Biochemist: The target is Ycg4L from Corynebacterium: MQSITIRISDELKNLISDEAQEKGQTQSDYLRQLIETHAGQIGEEKFERESDQDVSLSVVERKTLTLGYQLLLASRGDLGDEYYDAKYFRNTVEALENGYAGEYPRIFAGVDEGLSYNECKLVWDILDMFRVIKSSVGDFGQSNWEQIGVVNAEYYGSFRGFDGNIDLESKMIGYVKYLVHTGRWEEQKKFLEEKRGNSHSEMLPTYRSMLAKFKPAWRKMISQADRFHLSTEEIRDVLMAAPGARLEEN

The starting design is a 68-residue minibinder: MLEKIRELTKGSGSPDMMVFFVIKLEAAQGLPPPPTMTFAEVQKLAKENGFDLPEHPKPDAPLDISPA

Predicted structure:
Amino acid sequence: MQSITIRISDELKNLISDEAQEKGQTQSDYLRQLIETHAGQIGEEKFERESDQDVSLSVVERKTLTLGYQLLLASRGDLGDEYYDAKYFRNTVEALENGYAGEYPRIFAGVDEGLSYNECKLVWDILDMFRVIKSSVGDFGQSNWEQIGVVNAEYYGSFRGFDGNIDLESKMIGYVKYLVHTGRWEEQKKFLEEKRGNSHSEMLPTYRSMLAKFKPAWRKMISQADRFHLSTEEIRDVLMAAPGARLEEN
Amino acid sequence: MLEKIRELTKGSGSPDMMVFFVIKLEAAQGLPPPPTMTFAEVQKLAKENGFDLPEHPKPDAPLDISPA
């Protein structure tokens, strides 16, 4: 273990002392926790950026490209009227020409931070999991969630969306809607129309736990030449990974 | 067999679904799956066989299909 010595203001030292005392920690333990938390965030950001497969676009770059494609649409008469606001455009040009930096947040409004490649991939895996589960259950010859042996099996075996109150999950709701309206995982269209994709409870930990059981079973099924579905036992194991799932008594 | 492949793969672009596609399609054609393909090669295989798979964002990246 190594040490670092730094000089800080008396005010900052007092804040650190007070916070550490409130948490029941020494100042050293409190600071170590803050540094480790931040280092973990840096590592997660670097991993996501590196695994985004070499393309990363800033907010400015995304806005510029968006305007470029809108120009291409407009050149063919295909830009919708909702994108046209001449007064807004003239005011924006004036702000940019004069460098009124206080207006820049407004100019980039609506270009959100977005999802990383790995976060998008997680959404793909989740949607595939629920598709495979439903397809497998349907192959039992009838609607046969009862054969799974899990109480409320169809509930746990169906995509339930994401929590609109959690920033990451709210972005994932939007991505699922984008995927569906562009022609992907269209079986979720009815659910999105009825529930707007909002689960009203945190779902990512649940889906990650289910995926941890699903992926090995899926890989095994792929390796077996004549299989196209998960077994009842494999589906049961996936559903039982969800908190609150219980086996039926019979 | 081809109907089930189409049902599961339609509108999915995930790497794991593409692995499923290649392995099951090649098995249906009596062919061993190759050990690796690029995502672009999977897309081409799908198009040649009447499947419409979404494009992958990194078309030249390798996808491991079958370990040696």

Where does it sit?

Structural biologist: Every structure and binding effect here is computed, not measured. The binder's first helix lies against target R131, V132 and F228, and the following loop meets target W124, D128 and W185. Its second helix covers a hydrophobic patch formed by target W218, M221 and I222. Each mutant is compared with the parent, meaning the best design so far, and only improvements are carried forward.

Biochemist: Take V19I with P57F. V19 has no steady contact, and P57 grazes target Y117 and W124. How does this rank against the parent?

Structural biologist: About level in the predictions. F57 rests on target V55 and I19 stays unengaged, so the added bulk brings no evident benefit.

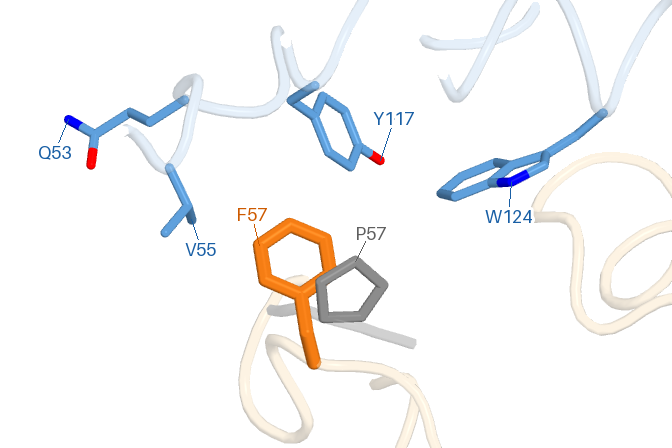
P57F near target Q53, V55, Y117 and W124, with the old side chain gray, the new one orange and target residues blue. These views use one predicted model apiece and draw its polar contacts as dashes; the text goes by what most predictions agree on, which may be fewer bonds.

Biochemist: G13 brushes target R184 and W185, while E26 has no steady partner. Does G13M with E26Y outperform the parent?

Structural biologist: No, they are predicted to perform alike. M13 reaches target W124, but binder S14 loses that ring, perhaps an even trade. Y26 remains uninvolved.

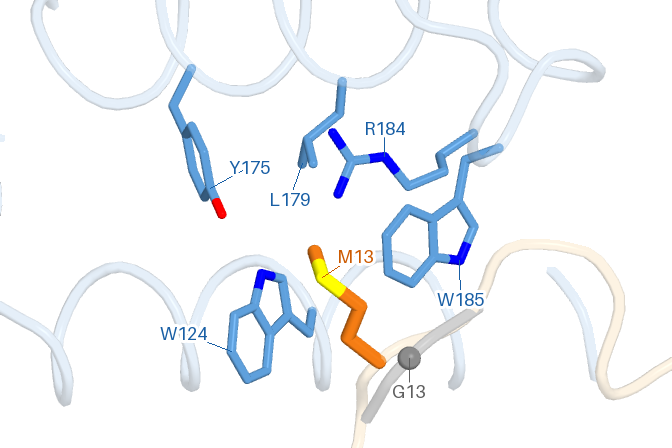
G13M beside target W124, R184 and W185.

Biochemist: M1 leans on target F228, and E26 is off the interface. Characterise M1S with E26R.

Structural biologist: Improved predicted binding, making this the parent. S1 only skims F228, R26 finds no partner, and binder D16 loses its salt bridge to target K215. The contacts don't explain the gain.

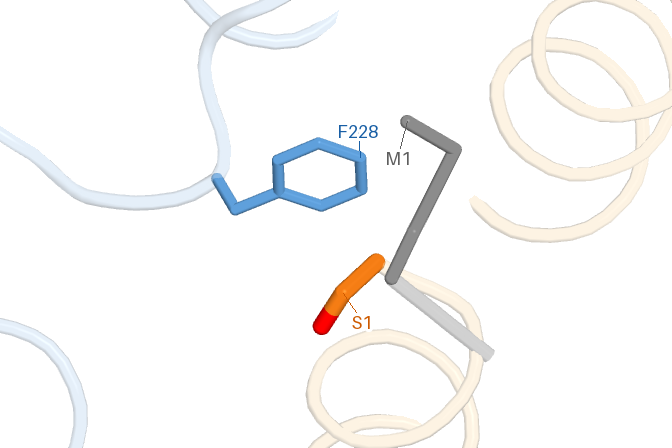
M1S beside target F228.

Biochemist: T9 grazes target R131, and G11 makes a backbone hydrogen bond with target W185. Is T9E with G11S a stronger binder?

Structural biologist: No, it is predicted to be far weaker, with no reliable placement on the target. The loop may need backbone angles that glycine adopts easily, though T9E could also be responsible.

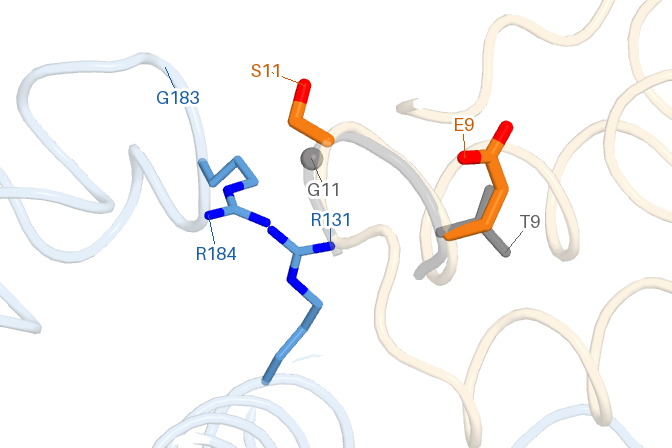
G11S and T9E near target R131, G183 and R184.

Biochemist: I23 contacts target I222. K58 lies along target D52, Q53 and D54, hydrogen-bonding to Q53's backbone. Is I23V with K58E stronger or weaker?

Structural biologist: Neither; modelled binding is about equivalent. V23 still reaches I222 and E58 retains only Q53, so lysine seems dispensable in this parent.

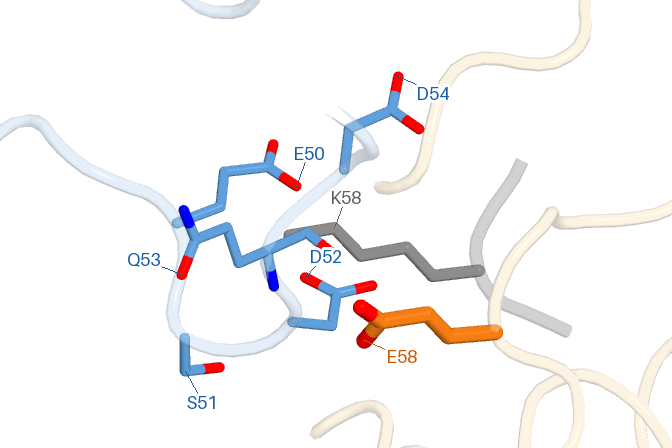
K58E beside target D52, Q53 and D54.

Biochemist: F20 nestles among target W218, M221, I222 and F228, while A27 brushes target A225. Where does F20W with A27Y rank?

Structural biologist: Below the parent in predicted binding. Y27 meets target A225 and D226, but W20 loses M221. The larger indole may fit this patch less well.

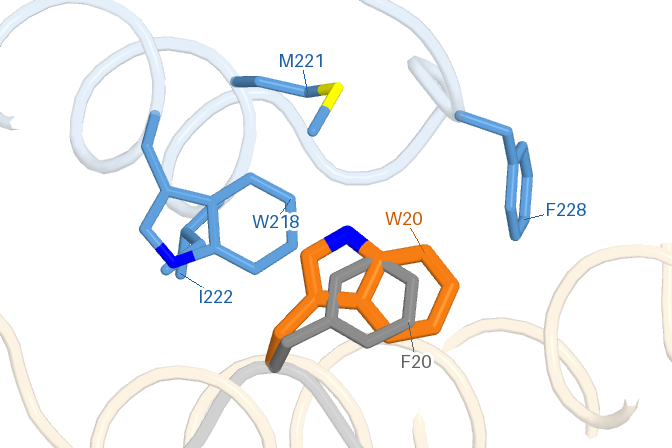
F20W among target W218, M221, I222 and F228.

Biochemist: K4 hydrogen-bonds to target S135, pairs with D139 and touches F228. Binder S12 hydrogen-bonds to target D128 and rests on W185. Does K4E with S12Y outperform the parent?

Structural biologist: No, it is predicted to underperform badly. E4 keeps F228 and gains target H229, but loses both original polar partners. Y12 merely grazes target R184 and W185. Reversing the charge near D139 and losing serine's bond probably both hurt.

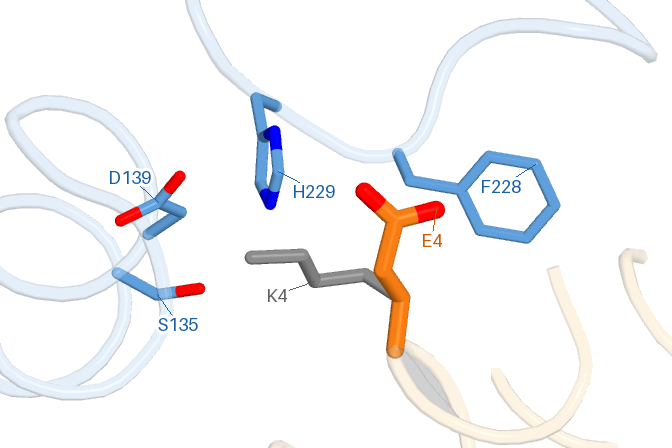
K4E near target S135, D139, F228 and H229.

Biochemist: S1 and T9 lightly touch target F228 and R131, respectively, and S12 holds target D128. Characterise S1D, T9Q and S12R together.

Structural biologist: Severely impaired binding, as modelled. D1 and Q9 have no steady partners. R12 bonds to target W185 through its backbone, but gives up D128 and approaches target R184, where like charges probably repel.

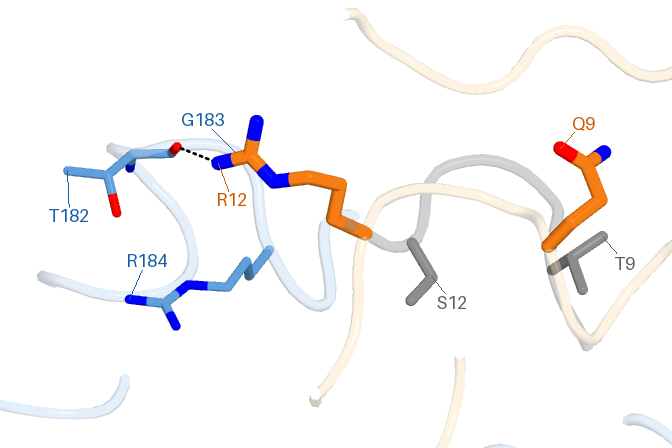
S12R and T9Q near target T182, G183 and R184, with the old binder overlaid on the new pose.

Biochemist: I23 sits on target I222, while S66 and P67 make no lasting contact. Is the I23V, S66P, P67A mutant stronger?

Structural biologist: Yes, predicted stronger, and it becomes the parent. V23 keeps I222, P66 settles on target F47, and A67 skims target S223. Binder D16 leaves the like-charged target D125 and pairs with target R219. Proline against an aromatic ring and better charge pairing could both help, though no mutation is isolated.

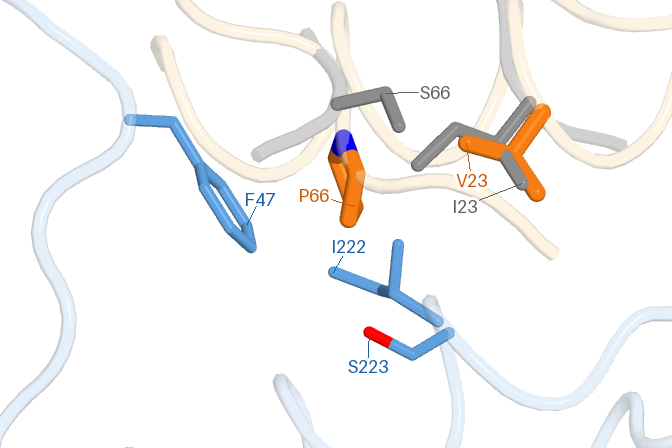
I23V and S66P with target F47, I222 and S223.

Biochemist: G13 grazes target W185, and P62 lies against target R49, sharing a backbone hydrogen bond. Which describes G13P with P62E, stronger or weaker?

Structural biologist: Stronger in the predictions, so both are carried forward. P13 rests on target W124, and E62 adds a salt bridge to the existing R49 contacts. That pairing, a stiffer loop, or both may outweigh binder G11's lost bond to W185.

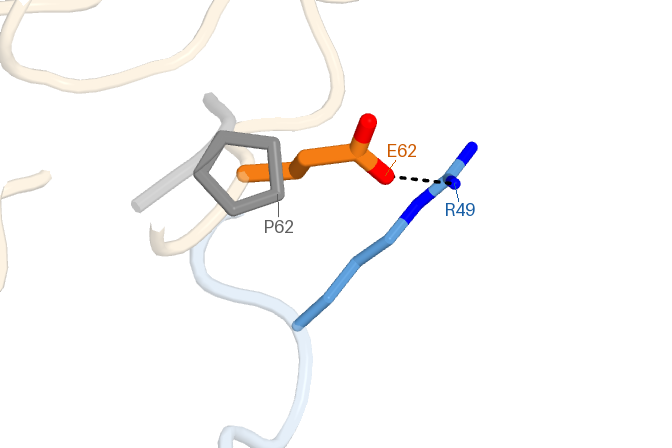
P62E beside target R49.

Biochemist: G11 now just brushes target R184 and W185, while S12 still holds target D128 and W185. How does G11N with S12P rank?

Structural biologist: Far below the parent, by prediction. N11 bonds to target G183's backbone, P12 meets R184, and binder P13 loses target W124. Proline cannot donate a hydrogen bond to D128, and either mutation could distort the loop.

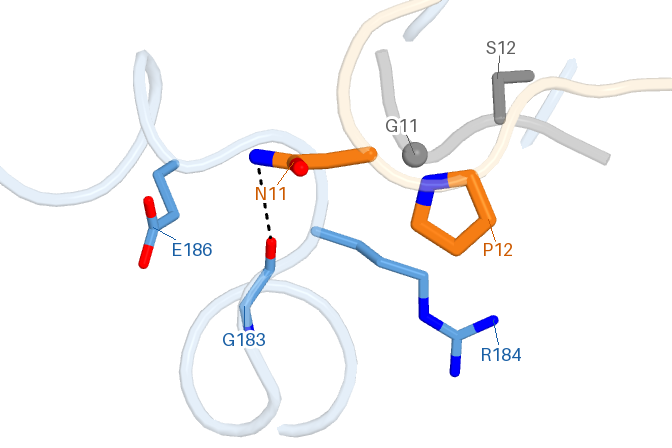
S12P and G11N near target G183, R184 and E186, with the old binder overlaid on the new pose.

Biochemist: P13 rests on target W124, P54 skims target R184, and E62 pairs with target R49. Does combining P13T, P54G and E62N outperform the parent?

Structural biologist: No, it is expected to underperform. T13 and N62 make only glancing contacts, and G54 has no steady one. Loosening the hold on W124 and R49 is a plausible cause.

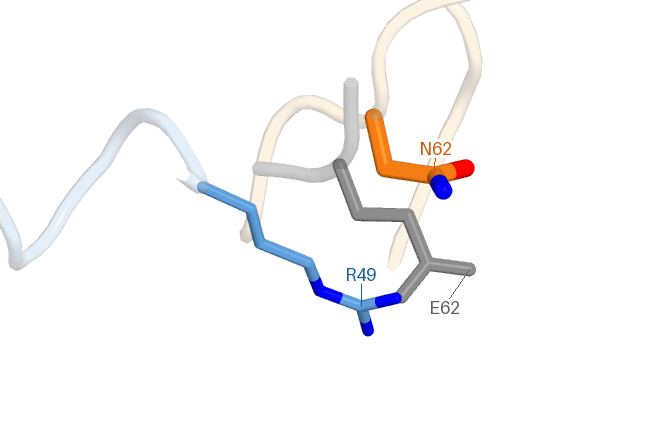
E62N beside target R49.

Biochemist: S1 grazes target F228, and G11 grazes target R184 and W185. Characterise S1L with G11Y.

Structural biologist: Greatly impaired predicted binding. L1 lies against F228 and Y11 against R184, but binder S14 loses target W124 and switches its hydrogen bond from target D128 to D125. A side chain at binder position 11 may displace the loop.

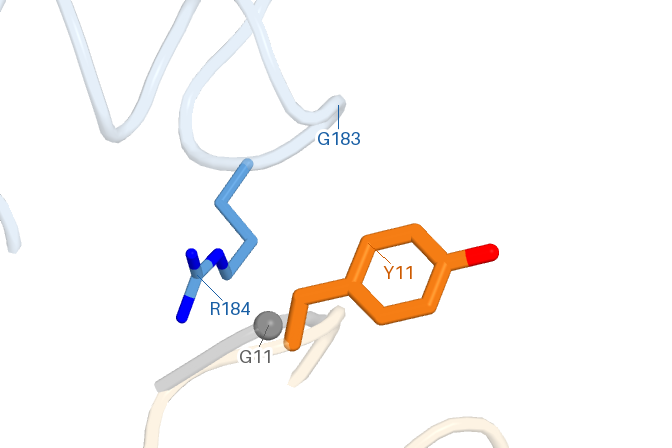
G11Y beside target G183 and R184.

Biochemist: G11W replaces that same lightly touching glycine, and F20V removes the ring lying on target W218, M221 and I222. Is this pair stronger?

Structural biologist: No, much weaker as modelled. W11 meets target R184, V20 loses M221, and the binder's first helix loses target S135 and V132. Valine may underfill the patch while tryptophan strains the loop.

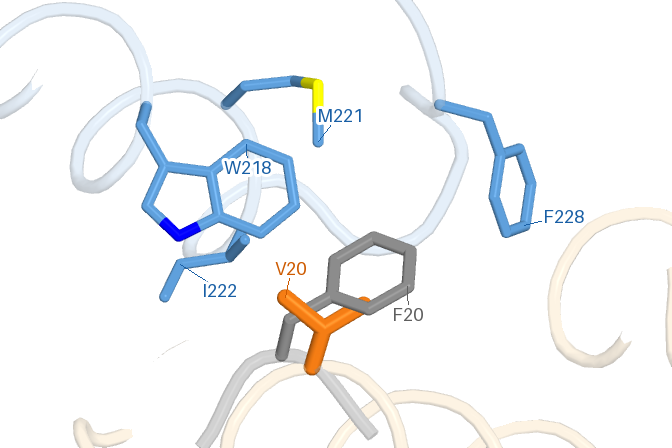
F20V among target W218, M221, I222 and F228.

Biochemist: K58 now touches target Q53, V55 and Y117, and A68 brushes target S223. Is K58A with A68E stronger or weaker?

Structural biologist: Far weaker in the predictions. A58 scarcely reaches Q53, and E68 has no steady partner. Since glutamate at 58 is tolerated in an earlier parent, length may matter more than charge there, though A68E could contribute.

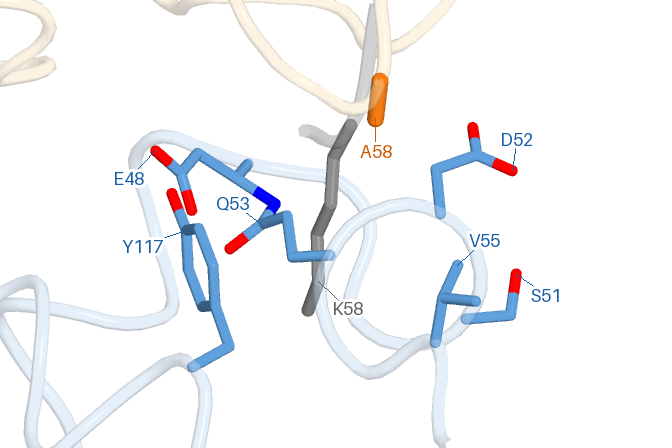
K58A near target Q53, V55 and Y117.

Biochemist: S14 touches target W124 and hydrogen-bonds to target D128, while M17 lies against target D128 and W218. Where does S14D with M17I rank?

Structural biologist: Far below the parent in computed binding. I17 keeps both partners. D14 retains W124 and pairs with target K121, but sits close to target D125 and D128. Replacing a hydrogen-bond donor with a third acid probably costs more than the salt bridge returns.

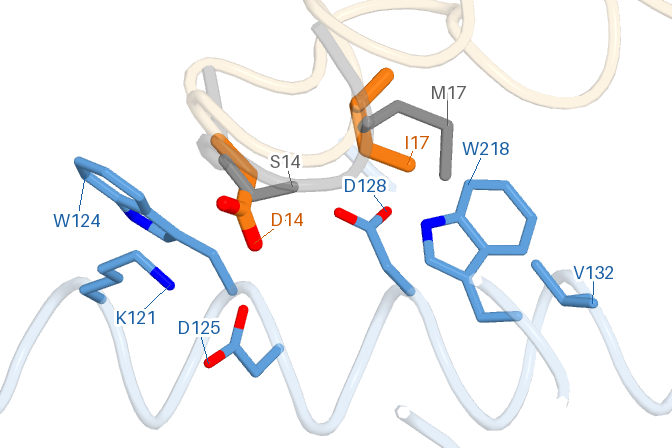
S14D and M17I near target K121, W124, D125, D128 and W218.

Biochemist: P13 contacts target W124, and F39 contacts target E48. Does P13V with F39R outperform the parent?

Structural biologist: No, it is predicted to fall far short. Yet V13 keeps W124 and R39 forms a salt bridge with E48, so the local contacts don't explain it. Contacts lost elsewhere, with target F47, V55 and Y117, suggest a wider shift.

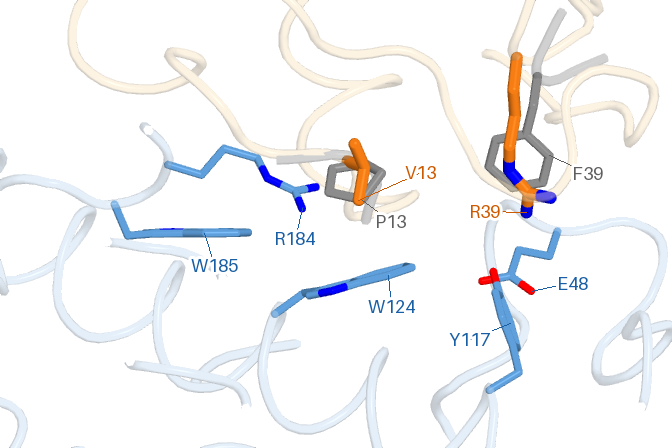
P13V and F39R with target E48, Y117 and W124.

Biochemist: E7 hydrogen-bonds to target S135, G11 skims target R184 and W185, and E62 pairs with target R49. Characterise E7T, G11V and E62V together.

Structural biologist: Sharply impaired predicted binding. T7 only brushes target R131, V11 meets R184, and V62 keeps its backbone bond and packing without the salt bridge. Lost polar contacts and a crowded loop may all contribute.

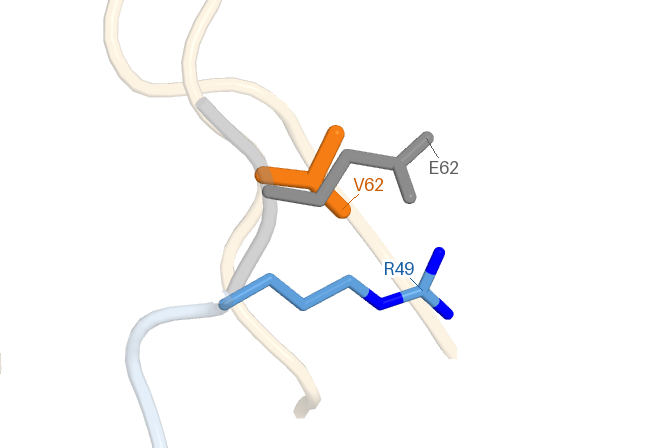
E62V beside target R49.

Biochemist: Which design comes out best overall?

Structural biologist: The one carrying M1S, G13P, I23V, E26R, P62E, S66P and P67A. It is predicted to bind far better than the start, with a confidently modelled interface. Its sequence is: SLEKIRELTKGSPSPDMMVFFVVKLRAAQGLPPPPTMTFAEVQKLAKENGFDLPEHPKPDAELDIPAA

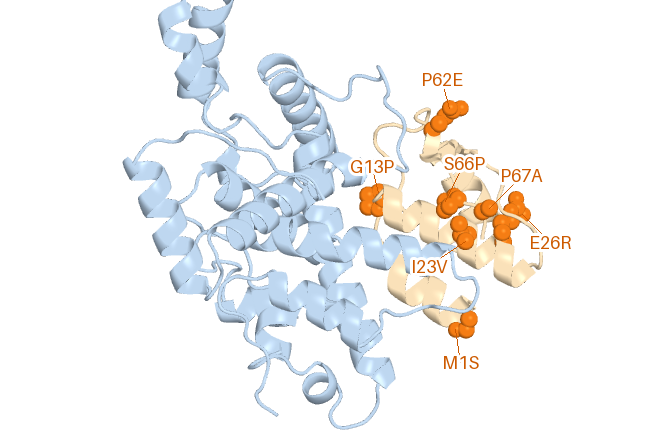
The final complex, with the target pale blue, the binder pale orange and side chains that differ from the start as orange spheres.

Biochemist: So what does this target want from a binder?

Structural biologist: The mutations come in groups, so individual preferences are inferences. The predictions favor phenylalanine at binder position 20 on target W218, M221 and I222, with valine or isoleucine at 23 and binder K24 bonding to the nearby target backbone. On the first helix, they favor K4 and E7 bonding to target S135, with the lysine also pairing with target D139.

In the binder's loop, they favor glycine at 11, proline at 13 against target W124, and small hydrogen-bond donors, the serines at 12 and 14, facing target D128. Further along, they favor a long side chain at 58, glutamate at 62 for target R49, and proline at 66 on target F47.

They disfavor mutants that replace binder G11 or S12, resize F20, or put an acid at 4 or 14, even when the replacement makes new contacts of its own.